# Reading an antibody interface on a Sorangium cellulosum protein

The surface this antibody Fv covers is mostly helical, with leucines, valines and alanines set among charged and polar side chains. It belongs to a 23S rRNA-like protein from Sorangium cellulosum.

Target sequence: MSNTDRPLLDHENLDAYRVAIEFLALSVQLLEEIPKERRELRLQLERAAMSLPLNIAEGAGKPSPADRARYHGIARGSAMECATLLDVSRIMGVVQSKDVEQGKRLLSRLAAMLTRMCR

Starting design: VH: EVQLVESGPALVKPTQTLTLTCSFSGFSLSTEVLGISWIRQPPGKALEWLALILLSEYINYITYSSSLKTRLTISKDTSKSQVVLTMTNMDPVDTATYYCARRPISLEYLVVLFDLWGRGTLVTVSS VL: QPVLTQPPSASGTPGQRVTISCSGSSSYIGRVSISWYQQVPGTAPKLLIYGNNKRPSGVPDRFSGSKSATSASLAISGLQSEDEADYYCAAGPGEFSLKAVFGGGTKLTVL

Predicted complex (target, then binder):
């Protein structure tokens, strides 16, 4: 299926989705660094990071503004959860501060986009 | 016109370093593509995935085949619409056609697909 | 490192239906989606199927994909002489990763 066969996303949804995927890619990289014995941290980060693109895509497919705003709100909550998990990872000493700062810059951008899209 | 074109040497001697360039055009970095992969195919043999680099202006994400990661380096210059693969310590078993391929934006979680391929460039490693 | 196993060859006559398999452990196959590629000799691979069963625009509907607990299948109905090619399946490694794995390929001969 080509890109032309998919539902058209407006530029705000596609931009937010791309940032969510970029954060998910960073999370994949971080999970290679986080020790496997930190099982709960790894699972929580994976789950929260996955929630970002999934809820953005789900909201984009909804016909009503209220439904779209609800899904974007869920994605925004997951972005805040991801930020917290990055802070926990830094405190535990299992990731580098530069990677936490990079991740939080992406999440800050994403949260701002999602807040605008909830209105 | 949407395309990918591989370029680099046709012949490399054992122990030398191979450098390949993938030049791409005709698609938007923000809406169509997640990243570029390199994939090789020795004559008469199967496709082998080598590396992925994301075409992001915000992060630098790279991953390699686990078996070849110590020999591979991938980089991008998005201002030139290019991705470069370097492979060190070439050996005759590395003789293959090398492809670059587009990994598009997809709403499916981490789905693997390559929807656009270059025509490939044959690299022969011979003393 | 997960493995995708394909038969090395398959054959059929024009008009027949042929099926090419791509198998792995049930825990792995259940966690990934499969894409399929056609490679006509002397050319680059071309995407036929992604997401187990989705056809991109321009791929004839006589190509179809499916997946069960332990294997994925590419089916070609109404076999034509131009379908003679190598066929590859691909997937992710079945974990939180952006890497890729290809099957060993199947050479389809049209008799």
């Amino acid at each position: 299926m080509s890109n032309t066969d998919r539902p058209l996303l407006d530029h705000e949804n596609l931009d937010a989705y791309r940032v969510a995927i970029e954060f998910l890619a960073l999370s994949v990289q971080l999970l290679e660094e986080i020790p496997k014995e930190r099982r709960e941290l790894r699972l929580q980060l994976e789950r929260a990071a996955m929630s970002l693109p999934l809820n953005i895509a789900e909201g984009a497919g909804k016909p009503s503004p209220a439904d779209r705003a609800r899904y974007h709100g869920i994605a925004r909550g997951s972005a805040m959860e991801c930020a917290t998990l990055l802070d926990v990872s830094r405190i535990m000493g299992v990731v580098q501060s530069k990677d936490v700062e990079q991740g939080k810059r992406l999440l800050s951008r994403l949260a701002a986009m999602l807040t605008r899209m909830c209105r | 016109e949407v395309q990918l074109v591989e370029s680099g040497p046709a012949l490399v001697k054992p122990t030398q370093t191979l450098t390949l360039t993938c030049s791409f055009s005709g698609f938007s970095l923000s809406t169509e593509v997640l990243g570029i992969s390199w994939i090789r195919q020795p004559p008469g043999k199967a496709l082998e995935w080598l590396a992925l680099i994301l075409l992001s202006e915000y992060i630098n994400y790279i991953t390699y085949s686990s078996s070849l990661k110590t020999r591979l380096t991938i980089s991008k210059d998005t201002s030139k619409s290019q991705v470069v693969l370097t492979m060190t310590n070439m050996d005759p078993v590395d003789t293959a056609t090398y492809y670059c391929a587009r990994r598009p934006i997809s709403l499916e979680y981490l789905v693997v697909l390559f929807d656009l391929w270059g025509r490939g460039t044959l690299v022969t490693v011979s003393s | 490192q997960p493995v995708l196993t394909q038969p090395p060859s398959a054959s059929g006559t024009p008009g027949q239906r042929v099926t090419i398999s791509c198998s792995g452990s049930s825990s792995y196959i259940g966690r990934v989606s499969i894409s399929w590629y056609q490679q006509v000799p002397g050319t680059a691979p071309k995407l036929l199927i992604y997401g187990n069963n989705k056809r991109p625009s321009g791929v004839p509907d006589r190509f179809s994909g499916s997946k069960s607990a332990t294997s994925a299948s590419l089916a070609i109905s109404g076999l034509q002489s131009e379908d003679e090619a190598d066929y590859y399946c691909a997937a992710g490694p079945g974990e939180f990763s952006l890497k890729a794995v290809f099957g060993g390929g199947t050479k389809l001969t049209v008799l």

Residues are numbered sequentially along each chain, and binder residues are marked VH or VL. Each variant is made from, and compared with, the template, meaning the best design so far. All structures and binding effects here are computed rather than measured, so they may be mistaken.

## CDR-H1 beside target Leu14 and Arg18

The first variant is VH Thr31→Val, at a threonine resting against target Leu14. Predicted affinity is essentially unchanged. The valine's backbone hydrogen-bonds to target Arg18, while VH Leu29 loses its own backbone bond to that arginine. The exchange may simply balance out, and the threonine stays.

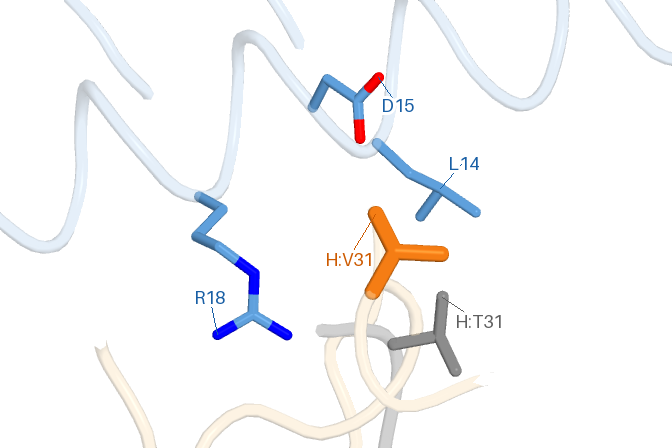
VH Thr31→Val is shown near target Leu14, Asp15 and Arg18, with the old side chain gray, the new one orange and target residues blue. These views use one predicted model apiece and draw its polar contacts as dashes; a bond that most other predictions lack is treated as absent in the text.

VH Val33→His replaces a residue whose backbone hydrogen-bonds to target Arg18. Predicted affinity falls sharply, and the complex cannot be modelled reliably. Histidine could make the same backbone bond, so its larger, more polar ring is the likely problem.

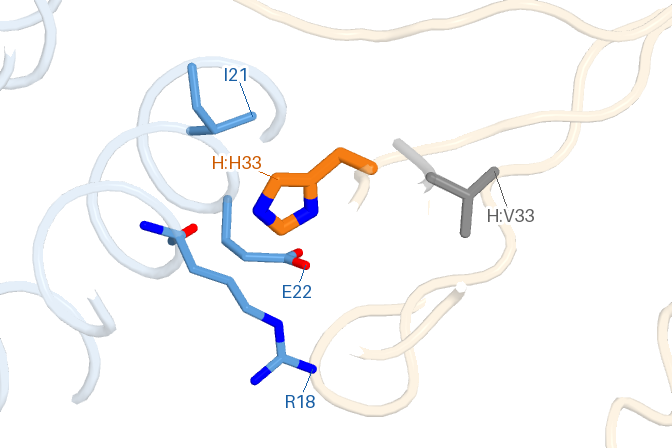
VH Val33→His is shown with target Arg18, Ile21 and Glu22.

## CDR-H2 and CDR-H3 along the helical face

The next variant pairs VH Ser56→Tyr with VH Ser106→Gly. Ser56 touches and hydrogen-bonds to target Glu22, and the backbone of Ser106 bonds to target Tyr17. The result is a large fall in predicted affinity, with no dependable placement of the binder. Tyrosine may crowd the helix, or glycine may loosen CDR-H3; the pairing cannot separate these possibilities.

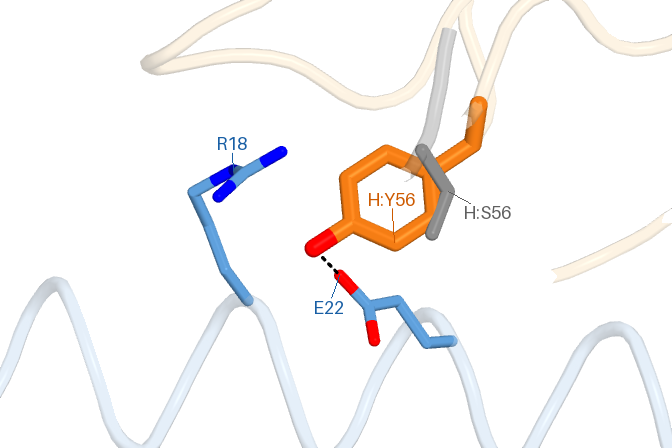
VH Ser56→Tyr is shown beside target Arg18 and Glu22.

VH Tyr58→Gln removes a ring that lies against target Leu106 and Arg109 and hydrogen-bonds to the arginine. Predicted affinity holds about level. Glutamine keeps both the contact and the bond with Arg109, suggesting that the lost Leu106 contact matters little. The template retains tyrosine.

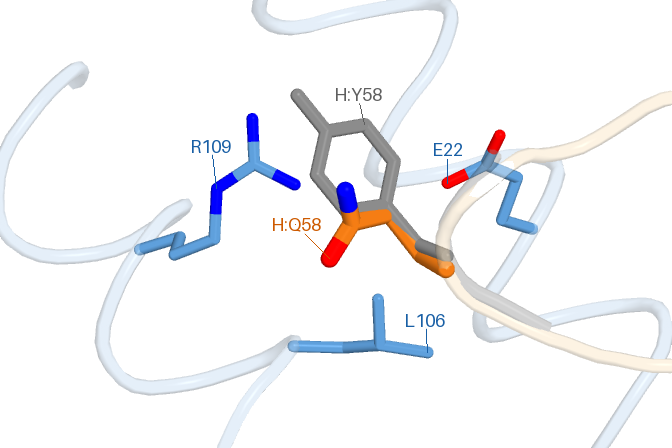
VH Tyr58→Gln is shown with target Glu22, Leu106 and Arg109.

VH Ile59→Tyr comes together with VH Leu110→Gly. The isoleucine touches target Glu22, Gln102 and Leu106, and the leucine meets target Leu24. Predicted affinity falls steeply, and the modelled arrangement is too uncertain to read. Glycine removes a hydrophobic side chain and makes the loop more flexible, a plausible cost, but neither replacement can be blamed alone.

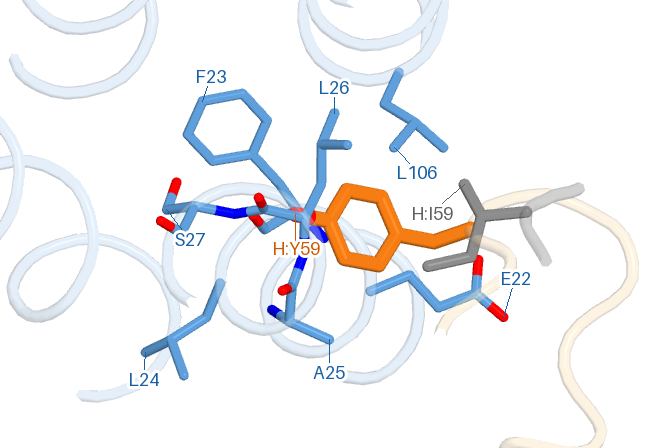
VH Ile59→Tyr, laid onto the template's pose, is shown near target Glu22, Leu24, Ala25, Leu26 and Leu106.

## CDR-L3 at target Ala25

In VL Leu98→Phe, the outgoing leucine touches target Ala25. Predicted affinity rises. Phenylalanine keeps that contact and extends to target Leu24 and Val28. Alanine's small side chain leaves room on a helix surface, and the broad ring probably covers this nonpolar patch more fully. This variant becomes the template.

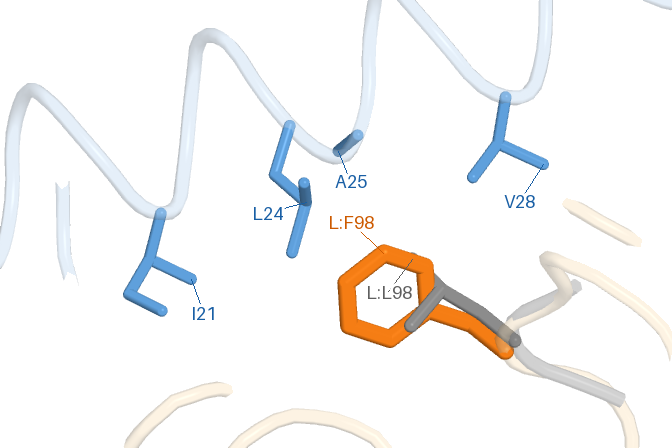
VL Leu98→Phe is shown with target Ile21, Leu24, Ala25 and Val28.

## The VH loops from target Leu14 to Gln29

VH Thr31→Asp puts a negative charge in place of the threonine that contacts target Leu14. A large fall in predicted affinity follows. The aspartate only grazes target Arg18, and the binder shifts. VH Val33 loses its backbone bond to Arg18, while VH Leu34 and Ser56 lose contact with target Ile21 and Glu22, respectively. Since valine is tolerated here, the likely trouble is a charge beside a hydrophobic surface with no good salt bridge to compensate.

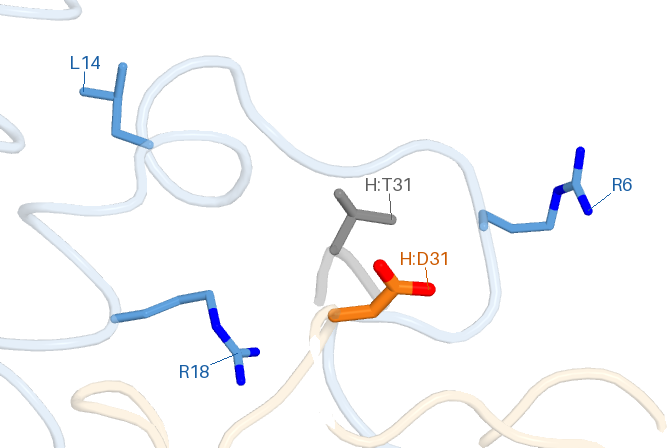
VH Thr31→Asp is shown with target Arg6, Leu14 and Arg18.

Another variant combines VH Ser56→Leu and VH Ile59→Tyr. In this template the serine hydrogen-bonds to target Glu22, and the isoleucine touches target Glu22 and Leu26. Predicted affinity rises, and both replacements are carried forward.

VH Leu56 lies against target Arg18, Ile21 and Glu22. VH Tyr59 spans target Glu22, Ala25, Leu26 and Gln102 and hydrogen-bonds to target Gln29. The backbone of VH Glu57, Tyr58 and Tyr59 now bonds to Glu22. These gains apparently outweigh the loss of the VH Val33 bond to Arg18, the VH Leu34 contact with Ile21 and the VL Phe98 contact with target Leu24. The credit belongs to the pair, though tyrosine's fit here casts more suspicion on VH Gly110 in the earlier combination.

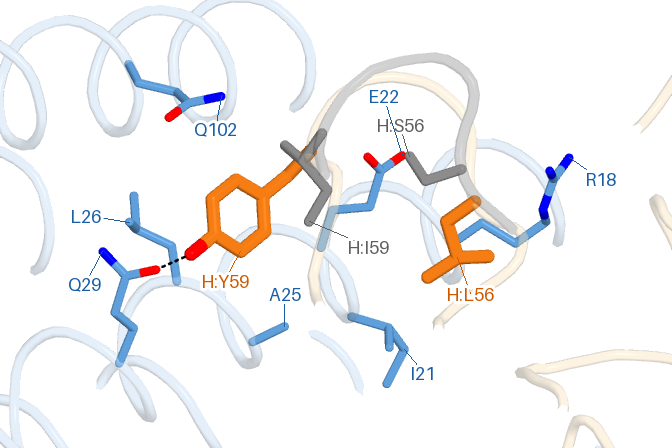
VH Ser56→Leu and Ile59→Tyr are shown with target Arg18, Ile21, Glu22, Ala25, Leu26, Gln29 and Gln102.

VH Leu56→Trp enlarges the side chain that meets target Arg18, Ile21 and Glu22. Predicted affinity falls a long way. Tryptophan keeps only the Glu22 contact, although VH Leu107 gains one with target Ala57. The site probably lacks room for a large ring, which would also fit the variant containing VH Tyr56.

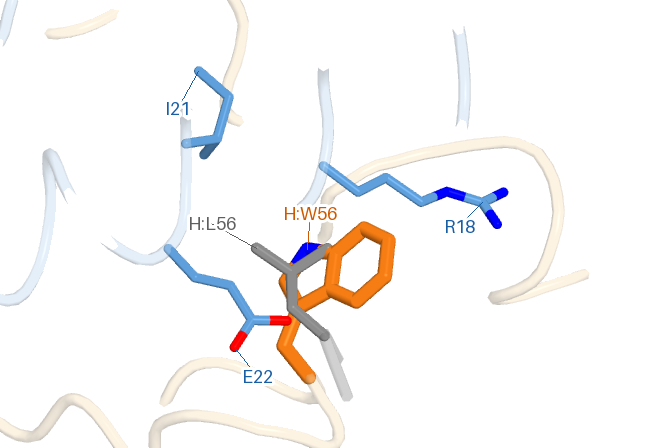
VH Leu56→Trp is shown with target Arg18, Ile21 and Glu22.

The same leucine changes in VH Leu56→Ile, accompanied by VL Tyr50→Asp. That framework tyrosine touches target Thr4 and Asp5 and hydrogen-bonds to the Asp5 backbone. There is no clear change in predicted affinity, so the template stands. The isoleucine touches only target Glu22, the aspartate has no lasting target contact, and VH Tyr58 gains a backbone bond to target Gln102. The lost contacts may be minor or offset by this gain. Because isoleucine also lets go of Arg18 and Ile21, bulk seems a better explanation for the tryptophan result than lost contacts alone.

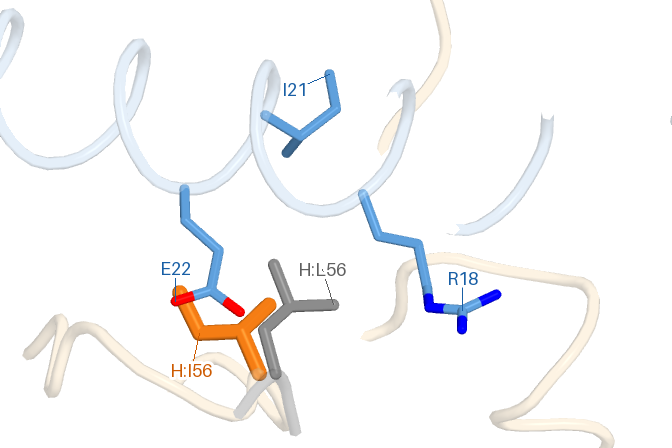
VH Leu56→Ile is shown with target Arg18, Ile21 and Glu22.

VH Leu34→Ile alters a residue that now just brushes target Ile21. Predicted affinity rises, making this the new template. The isoleucine has no steady contact with the target, but the binder shifts, and backbone hydrogen bonds form from VH Glu32 to target Arg18, VH Ile62 to target Gln29 and VH Leu107 to target Tyr17. The effect looks indirect: branching closer to the backbone may reposition CDR-H1 and its neighbours.

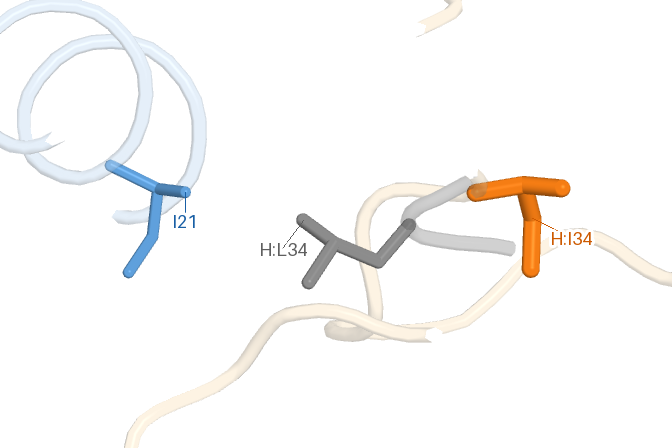
VH Leu34→Ile is shown with target Ile21.

## CDR-L3 and its VH neighbours

VL Phe98→Thr swaps the ring covering target Ala25 and Val28 for a small polar side chain. Predicted affinity falls markedly. Threonine scarcely reaches Val28. VH Glu32 loses its bond to target Arg18, and VH Leu107 and Leu110 lose target Leu54 and Leu24, respectively, though Leu107 gains target Ala57. The ring probably both covers its own patch and steadies the wider interface.

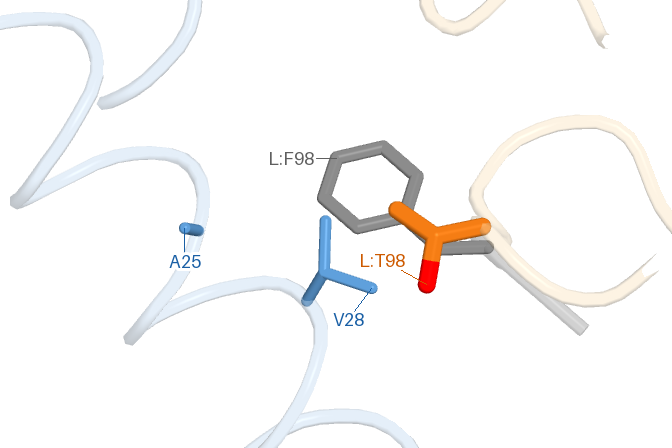
VL Phe98→Thr is shown with target Ala25 and Val28.

VH Leu107→Asn is paired with VL Phe96→Val. The leucine touches target Tyr17, Pro53 and Leu54, with a backbone bond to Tyr17, while the phenylalanine sits among target Leu24, Val28, Leu31, Glu46 and Met50. Here predicted affinity falls. Asparagine keeps only the backbone bond, and valine reaches only Glu46. The binder shifts, gaining contacts with Tyr17 but losing its bonds to target Gln29. Reduced hydrophobic burial is the likely cause, with each replacement's share unknown.

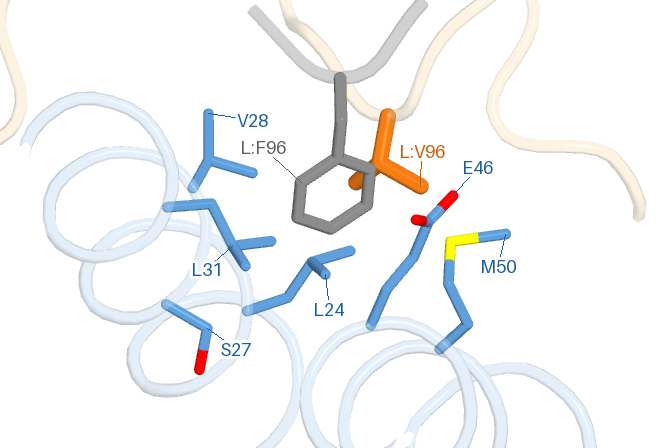
VL Phe96→Val is shown with target Leu24, Ser27, Val28, Leu31, Glu46 and Met50.

VH Tyr59→Ile comes with VL Phe98→Ala. The tyrosine contacts target Ala25, Leu26 and Gln102 and bonds to target Glu22 and Gln29; the phenylalanine covers target Ala25 and Val28. Predicted affinity falls heavily. Isoleucine touches only target Gln102 and Leu106, and alanine makes no stable contact. As the binder moves, VH Glu32 and Ile62 lose their backbone bonds to target Arg18 and Gln29. Removing both rings probably uncovers the surface around Ala25, though their separate effects are unresolved.

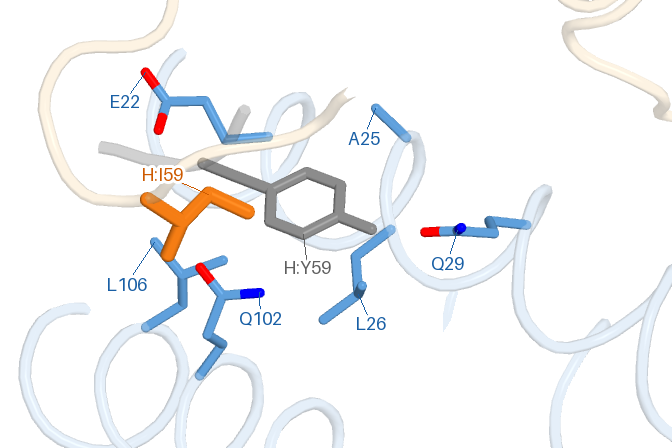
VH Tyr59→Ile is shown with target Glu22, Ala25, Leu26, Gln29, Gln102 and Leu106.

## The whole interface

The best design carries VH Leu34→Ile, Ser56→Leu and Ile59→Tyr, plus VL Leu98→Phe. Its predicted affinity is far above that of the starting design, and its interface is modelled with confidence.

Final design: VH: EVQLVESGPALVKPTQTLTLTCSFSGFSLSTEVIGISWIRQPPGKALEWLALILLLEYYNYITYSSSLKTRLTISKDTSKSQVVLTMTNMDPVDTATYYCARRPISLEYLVVLFDLWGRGTLVTVSS VL: QPVLTQPPSASGTPGQRVTISCSGSSSYIGRVSISWYQQVPGTAPKLLIYGNNKRPSGVPDRFSGSKSATSASLAISGLQSEDEADYYCAAGPGEFSFKAVFGGGTKLTVL

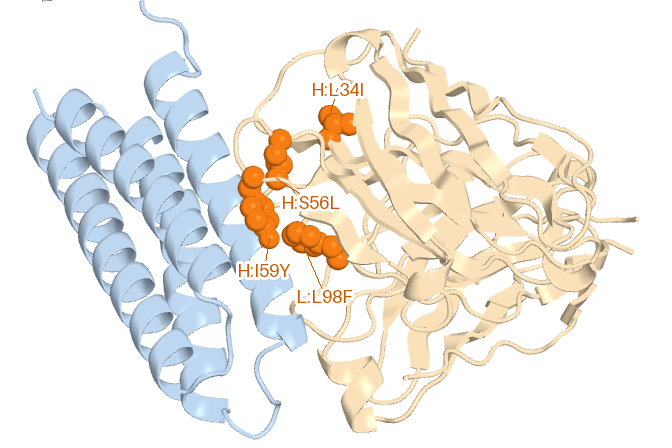
The final complex is shown with the target pale blue, the binder pale orange and the side chains that differ from the start as orange spheres.

The predictions favor large hydrophobic side chains over the nonpolar patch around target Leu24, Ala25 and Val28. Phenylalanine at VL 98 has the clearest support. Keeping VL Phe96, VH Leu107 and VH Leu110, which extend the coverage toward target Met50 and Leu54, also looks preferable, although that evidence comes from paired replacements.

On the polar side, the models favor backbone hydrogen bonds to target Tyr17, Arg18, Glu22 and Gln29. These accompany a medium aliphatic residue at VH 56 together with tyrosine at VH 59, and isoleucine at VH 34. At VH 58, either tyrosine or glutamine can bond to target Arg109, and VH 31 accepts threonine or valine.

The choices predicted to weaken binding are aspartate at VH 31, histidine at VH 33, a bulky ring at VH 56 and a small side chain at VL 98. Glycine at VH 106 or 110 is also suspect, though neither is tested alone.